# Reshaping a nanobody against shikimate dehydrogenase

The target was shikimate dehydrogenase, an NADP-dependent enzyme in the pathway that supplies aromatic amino acids.

Target sequence: MDKYGLIGYPLGHSFSIGYFNEKFENEHINAQYINFEIPSIEDFKEVVDANPQLRGLNVTIPYKEQVIPYLDSLSPEAKAIGAVNVIRVTHKGNKTILKGFNSDVIGFTRSIEPLLERHHKKALILGTGGASKAINYGLKSLGLETKFVSRTKRADALTYEEITPEIIHEYNVIINCTPLGMYPNTDVCPTLPYEAMDSHTLLYDLLYNPDETLFMAKGREQGAVVKNGLEMLLLQAFASWEFWEGDEQR

Starting nanobody: EVQLLESGGGEVQPGGSLRLSCAASGFTLEYSIMSWYRQAPGKQREWVSTIFPGDITSYAESVKGRFTISRDNAKNTLYLQMSSLRAEDTAVYYCAKHDGLRPFRLGNQEADYWGQGTLVTVKP

In silico complex, binder last:
């Protein structure tokens, strides 16, 4: 029985467990998908060593960057992004080969691209963590200029206090990569001049619980187009499977 | 064998509430992608709401804030709590299951298994 799983900490019920295990049942694949809740990245080697039937992993918070030193190679995209959410595990003789990929960028770009119009030239990325790196890479690959926004002063980012109505009009694609508004704390959102938004504004929230976040609701009230991260979640799961089934020689 | 049995339909006044149930058998509800659809007289069937593994939910624009999809995994039962009902909500409501084999997109009308439906009538 082949084994797949999710590496992270803490882990609860995940979309991926249900999605992949139902896929295996429906397609008659002799495999299972489980959580590998490890409190420290140093436990990663034991996950691999203790599971000789392991064929693939997803990686989530906080390990998307920390796992990289443990891998034998990265795809060009994962290397450029600097974060991994998919690991293909290949057994060649007595060797275990670990290759890292990023399916988050695939899920993001495929979900946002149909919503982009000719006037969408520049984007704000709210937050600076591992997910925001994939978003930044994806936006640039779609031809947009990007600017990070953080709560603290940084040379490479705006602070929220620096965001004016003029900046909102110029950077009219705004991606929330922060946990603000995620269940159960649904009554908060990033601090922005929402009243400056209009029908040219596209708000994309990486969150998907609740279905409509306060960030999205405030933008929609001003006529903005809004999108949550649920399609990104679904598409990255589909792409993860394709990476695990990919050509082992590469 | 996958079976889906809806119940809880009936007549209600405008502004009223109903809770629909869908008893599921032949599979584990907790791991499944489950939806409610509805079909008003003379109209095409439309998507209402979906619940995913991990209790992630999504709603059609016409029902946001008024309808809540949920499930009780111990009872293998899917629910649709409807409130602030309007005449436009009059329809046959269907419980549906999606296989995890296909690319799934929100608002897709494809479902693999369907219940028989339960009628909801909101009086004028």

All structures and outcomes here came from a structure prediction model rather than from measurement, and real binding may differ. Residues are numbered sequentially along each chain, not by an antibody scheme.

In the starting design, Phe52, Pro53 and Ile56 of CDR2 covered a largely nonpolar target surface formed by Phe15, Gly18, Tyr208, Leu230 and Leu234. From CDR3, Pro103, Phe104 and Leu106 rested on target Phe238, Leu234 and Leu230, respectively. Around this patch, binder Lys64, Lys97 and Arg105 formed salt bridges with target Asp211, Glu22 and Glu231. Each mutant was made from, and compared with, the best design so far, called the parent sequence.

1. Arginine in place of Tyr31, with asparagine in place of Asp99, was predicted to be beneficial, and both were kept. In CDR1, the tyrosine had rested on target Gly18. Arginine retained that contact, reached target Asn21 and formed salt bridges with Glu22 and Glu25. Position 99 in CDR3 only grazed target Asn26 either way. Adding a positive charge and removing a negative one plausibly suited this acidic helix, although neither replacement was tested alone.

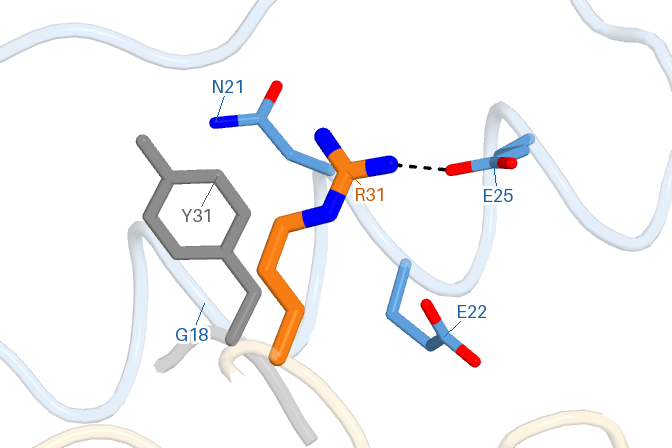
Arginine in place of Tyr31 beside target Gly18, Asn21, Glu22 and Glu25, with the old side chain gray, the new one orange and target residues blue. Only one of the repeated predictions is pictured each time, with dashes for its possible hydrogen bonds; the text counts only contacts that most of the models share.

2. The next mutant carried alanine in place of Ser32 and asparagine in place of Tyr59. It was predicted to be beneficial and became the parent sequence. Position 32 gave up its hydrogen bond to target Glu22, while position 59 in CDR2 went from a faint contact with target Asp211 to a backbone hydrogen bond. The serine may have been dispensable because binder Arg31 already engaged the same glutamate.

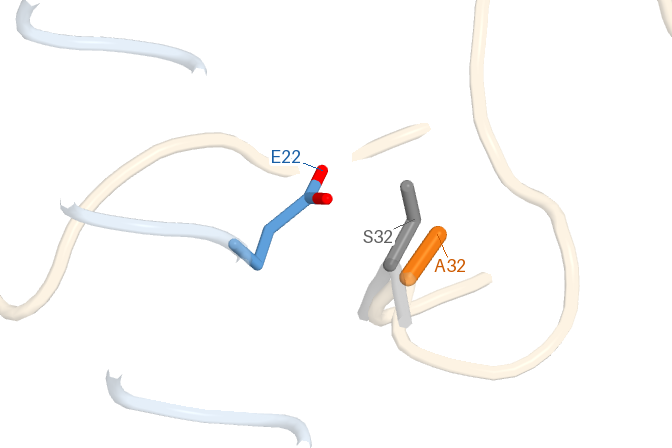
Alanine in place of Ser32, beside target Glu22.

3. Alanine in place of Ile56, serine in place of Thr57, isoleucine in place of Leu101 and leucine in place of Pro103 were together predicted to be strongly deleterious. Ile56 had spanned target Phe15, Tyr208 and Leu230, but alanine reached only Tyr208. Positions 101 and 103 both left target Phe238, the former shifting to Leu234, while position 57 stayed marginal. Thinner coverage of the nonpolar patch was the likely cost, and the parent sequence stood.

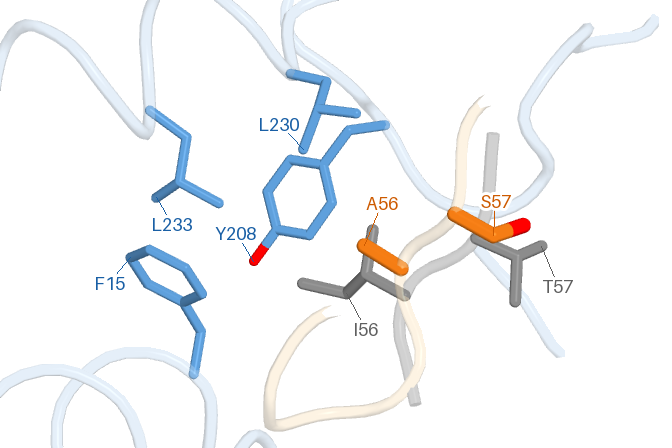
Alanine in place of Ile56 and serine in place of Thr57, with target Phe15, Tyr208, Leu230 and Leu233.

4. A mutant with valine in place of Ile33, valine in place of Leu101 and tryptophan in place of Arg105 was predicted to be deleterious and was set aside. The nanobody sat differently. Position 101 left target Tyr19 and Phe238 for Pro179, which binder Val33 also brushed. Arg105 had lacked a steady partner in the parent sequence, whereas tryptophan lay against target Leu6, Ser14 and Thr60 and made a main-chain hydrogen bond with Phe15. These new contacts apparently did not compensate for the arrangement they displaced.

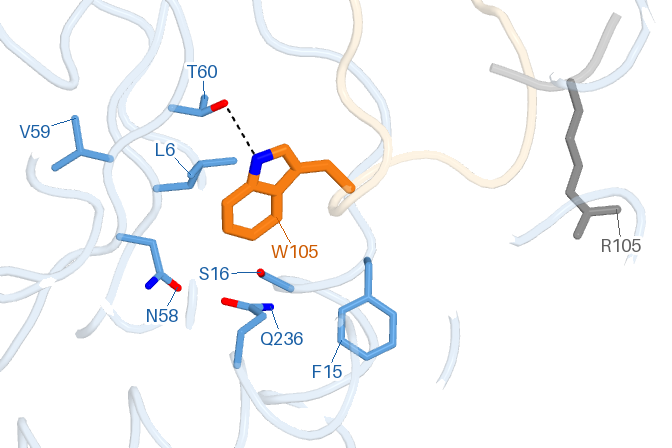
Tryptophan in place of Arg105, with the old binder laid onto the new pose near target residues including Leu6, Phe15 and Thr60.

5. Histidine in place of Pro103 and asparagine in place of Gln109 were predicted to be neutral, leaving the parent sequence unchanged. Position 103 lost its contact with target Phe238, and binder Ile56 slipped off target Leu230. Position 109 had no steady contact before or after. The proline's packing therefore seemed to be something the interface could spare.

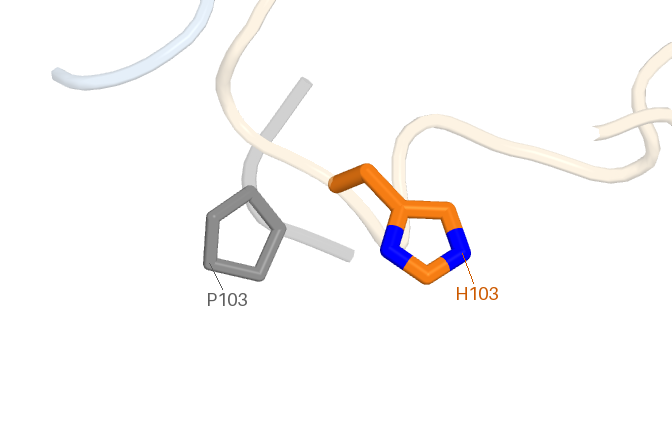
Histidine in place of Pro103, with the old binder laid onto the new pose and no target residue close enough to draw.

6. With histidine in place of Arg31 and glutamine in place of Phe52, the predicted effect was strongly deleterious, and neither was kept. In an altered pose, His31 lay against target Asn21 without either salt bridge. Gln52 hydrogen-bonded to target His13 instead of covering Phe15, Leu230 and Leu234. Histidine is mostly uncharged and glutamine is polar, so the mutant probably gave up an electrostatic anchor and a hydrophobic one at once.

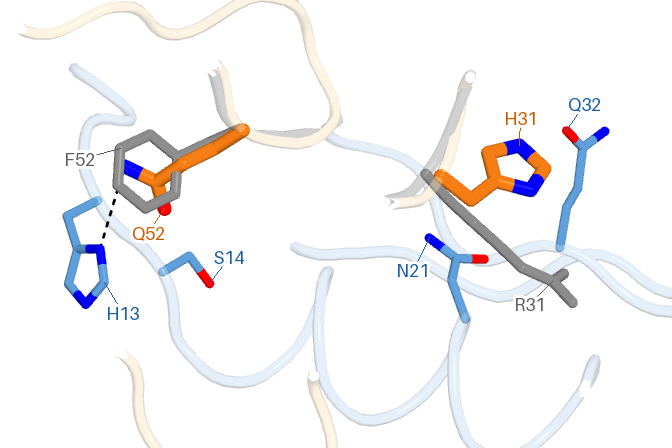
Histidine in place of Arg31 and glutamine in place of Phe52, with the old binder laid onto the new pose near target His13, Ser14, Asn21 and Gln32.

7. Asparagine in place of Phe52, paired with leucine in place of Pro53, was predicted to be strongly deleterious and was discarded. The original pair had covered target Phe15, Gly18, Leu230 and Leu234. The mutant could not be placed reliably, so it offered no new contacts to interpret. A small amide would be a poor substitute for a ring on this surface, though the leucine may also have contributed.

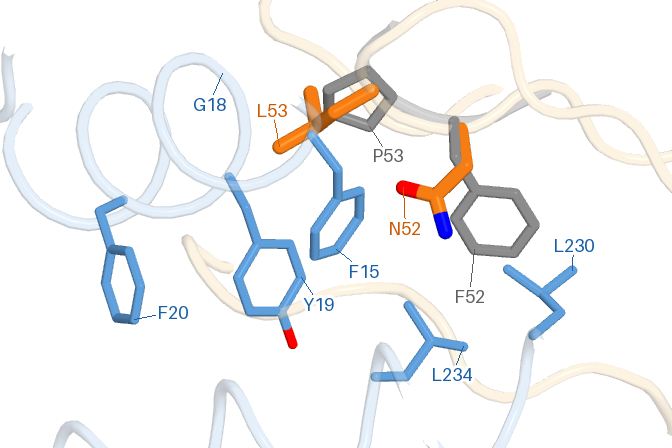
Asparagine in place of Phe52 and leucine in place of Pro53, laid onto the earlier pose near target residues including Phe15, Gly18, Leu230 and Leu234.

8. Lysine in place of Arg102 was combined with histidine in place of Pro103 and asparagine in place of Gln109. The set was predicted to be beneficial, and all three were carried forward. Lys102 and His103 only skimmed target Phe238, and Asn109 had no steady partner. Binder Phe104 gained packing against target Leu235, while binder Ile56 lost target Leu230. Only the lysine distinguished this mutant from mutant 5, so it made the difference in this setting. Its own contact, as faint as the arginine's, did not explain why.

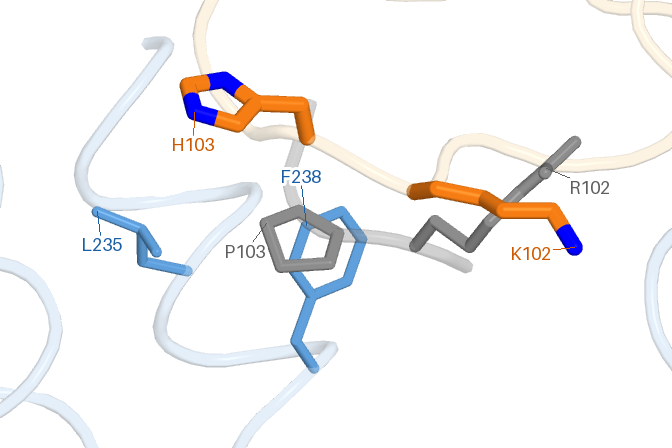
Histidine in place of Pro103 and lysine in place of Arg102, with target Leu235 and Phe238.

9. This mutant had methionine in place of Phe52, serine in place of Asn99, valine in place of His103 and asparagine in place of Arg105. It was predicted to be strongly deleterious and was dropped. No dependable pose emerged. In the parent sequence, Phe52 had covered the nonpolar patch and Asn99 had made a backbone hydrogen bond to target Asn26, while the other two touched only lightly. Flexible methionine may not have reproduced the ring's flat face, but four simultaneous replacements left the cause open.

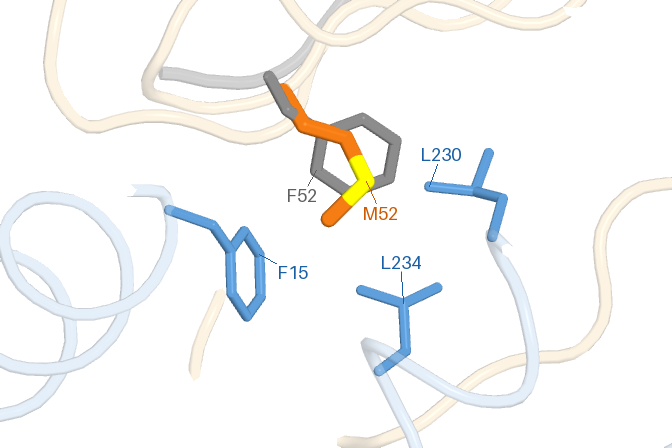
Methionine in place of Phe52, with target Phe15, Leu230 and Leu234.

10. The prediction for phenylalanine in place of Leu29 and tyrosine in place of His98 was neutral, so the parent sequence was retained. Position 29 in CDR1 made no lasting target contact with either side chain. Position 98 in CDR3 exchanged a slight touch on target Asn26 for one on Glu22. Neither new ring appeared to find much target surface to cover.

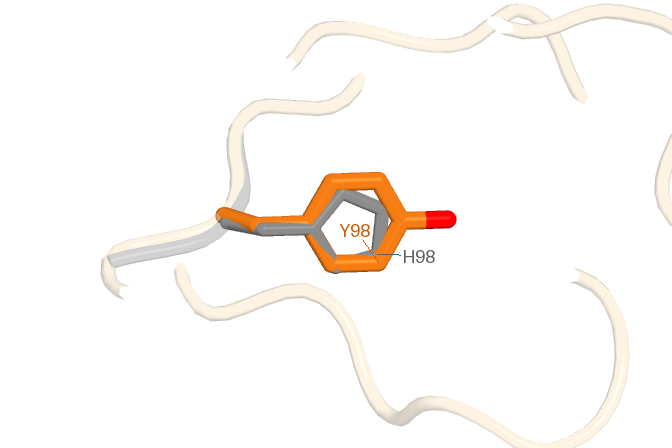
Tyrosine in place of His98, with no target residue near enough to draw.

11. Tyrosine in place of Asn59 and proline in place of His103 restored two starting residues. The pair was predicted to be deleterious and was not adopted. Position 59 lost its backbone hydrogen bond to target Asp211. Proline regained target Phe238 and binder Arg105 met target Leu235, but binder Phe104 moved from target Glu231 and Leu235 to Leu234. Either the bulkier residue in CDR2 or the rearranged CDR3 could have been responsible.

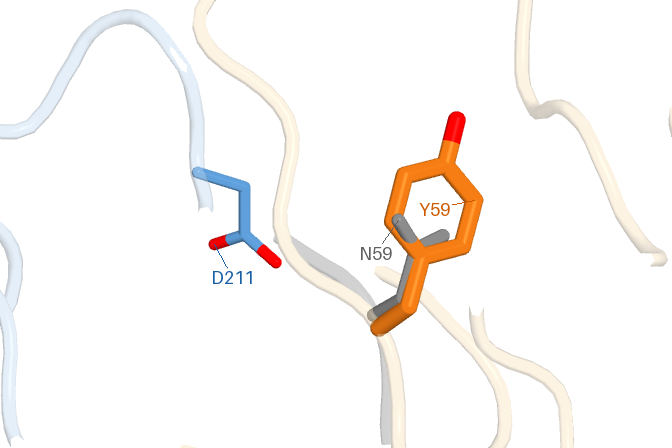
Tyrosine in place of Asn59, beside target Asp211.

12. Tyrosine in place of Ser58, with aspartate in place of Phe104, was predicted to be strongly deleterious, and both were left behind. The tyrosine turned faint contacts into packing against target Tyr208, Asp211 and Leu230, with a hydrogen bond to the Tyr208 backbone. Aspartate, however, put a negative charge beside target Glu231, where a neutral ring had lain. Among other shifts, binder Phe52 lost target Leu234 and binder Ile56 lost target Phe15. Repulsion and disturbed packing probably outweighed the added contacts.

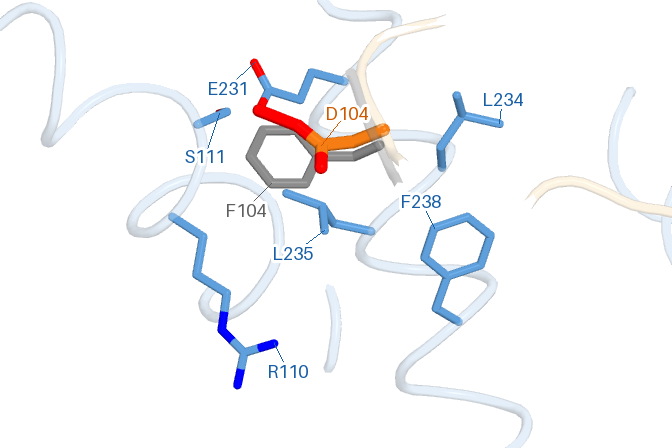
Aspartate in place of Phe104, among target residues including Arg110, Glu231, Leu234 and Leu235.

13. Phenylalanine in place of Leu29 and tyrosine in place of His98 returned, now with methionine in place of Pro53 and proline in place of Ala111. Predicted to be beneficial, this mutant became the parent sequence. Met53 kept the contact with target Gly18 and extended to His13. Tyr98 stayed peripheral, and positions 29 and 111 had no steady target partners. Since mutant 10 had been neutral, methionine's longer reach was a plausible explanation, though Pro111 might have helped by stiffening CDR3.

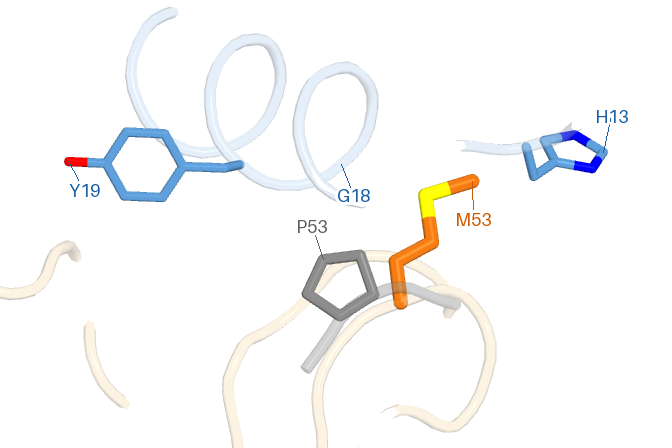
Methionine in place of Pro53, with target His13, Gly18 and Tyr19.

14. Arginine in place of Thr28, asparagine in place of Thr57 and glycine in place of Leu106 were predicted to be strongly deleterious, and none was retained. The mutant had no trustworthy placement on the target. Thr28 in CDR1 had hydrogen-bonded to target Glu25, whereas Thr57 and Leu106 had made only glancing contacts. Losing that bond or loosening CDR3 with glycine might have mattered, but the contacts could not settle the question.

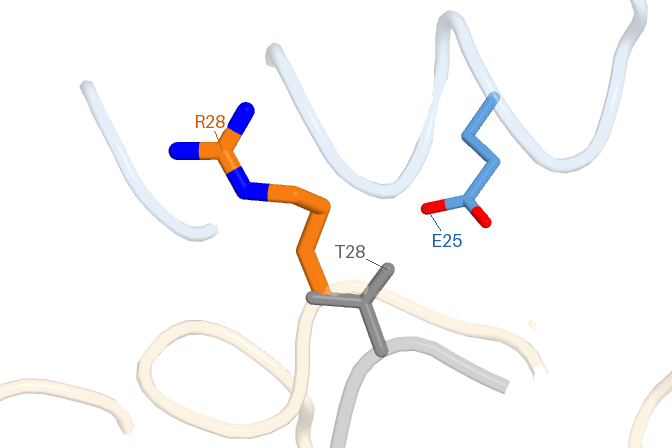
Arginine in place of Thr28, beside target Glu25.

15. For glutamate in place of Asp55 and glutamine in place of Asn59, the predicted effect was neutral, and the parent sequence stayed. Each replacement lengthened a CDR2 side chain without changing its character. Position 55 still brushed target Asn209, and now Tyr183 too. Gln59 kept only a light touch on target Asp211, suggesting that the backbone hydrogen bond there was not essential.

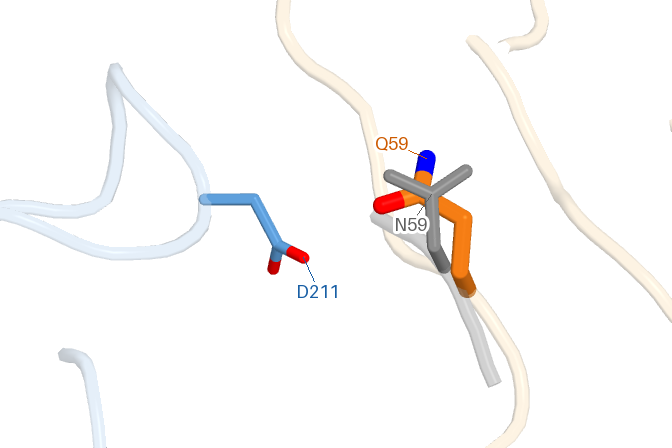
Glutamine in place of Asn59, beside target Asp211.

16. Arginine in place of both Asn59 and Phe104 was predicted to be strongly deleterious, and the mutant was rejected. Asn59 had bonded to target Asp211 and Phe104 had lain against target Glu231 and Leu235, but the mutant found no convincing pose. Nearby acidic residues were thus no guarantee that arginine would fit. Together with mutant 12, this suggested that position 104 preferred a nonpolar ring to either charge, although it was never changed alone.

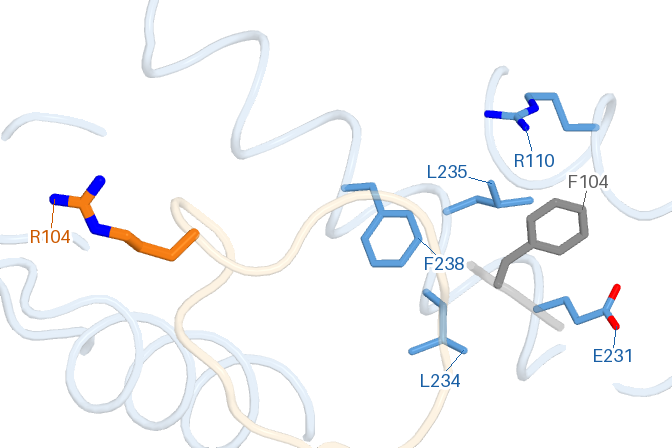
Arginine in place of Phe104, laid onto the earlier pose near target Arg110, Glu231, Leu234, Leu235 and Phe238.

The best design overall was mutant 13, which accumulated the replacements of mutants 1, 2, 8 and 13. It was predicted to be far better than the starting design, and its interface was modelled with confidence.

Final sequence: EVQLLESGGGEVQPGGSLRLSCAASGFTFERAIMSWYRQAPGKQREWVSTIFMGDITSNAESVKGRFTISRDNAKNTLYLQMSSLRAEDTAVYYCAKYNGLKHFRLGNNEPDYWGQGTLVTVKP

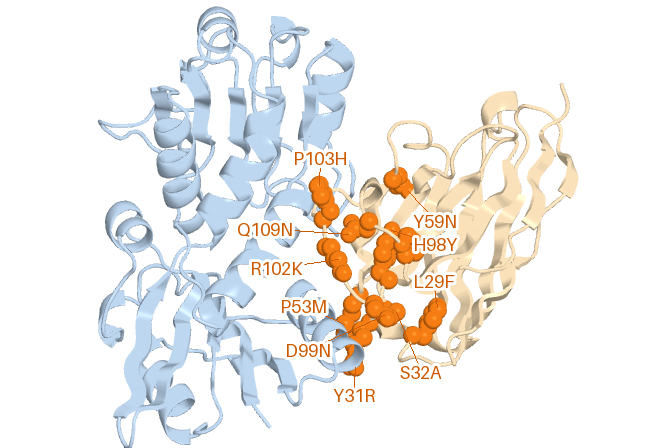
The whole final complex, with the target pale blue, the binder pale orange and side chains that differ from the start as orange spheres.

Against this target, the predictions favored a hydrophobic center. Binder Phe52 covered target Phe15, Leu230 and Leu234, flanked by Met53 on target His13 and Gly18 and by Ile56 on target Tyr208. From CDR3, Leu101 lay on target Leu234 and Phe238, and Phe104 on target Glu231 and Leu235. Aromatic rings at 52 and 104 and sizeable nonpolar side chains at 53, 56 and 101 appeared to suit this surface.

At the mostly acidic rim, the predictions favored positive charges and small polar residues. Binder Arg31 paired with target Glu22 and Glu25, Lys97 with target Glu22, Lys64 with target Asp211 and Arg105 with target Glu231. Binder Glu61 met a basic exception, target Arg220. Binder Thr28, Asn59 and Asn99 added hydrogen bonds to target Glu25, Asp211 and Asn26, respectively.

The predictions disfavored mutants that removed the ring at binder position 52, put a charge at 104, took the charge from 31, or shortened the nonpolar side chains at 56, 101 or 106. Each of those replacements came with others, so the safest lesson is the shared pattern: keep the nonpolar patch covered, and complement the charges around it.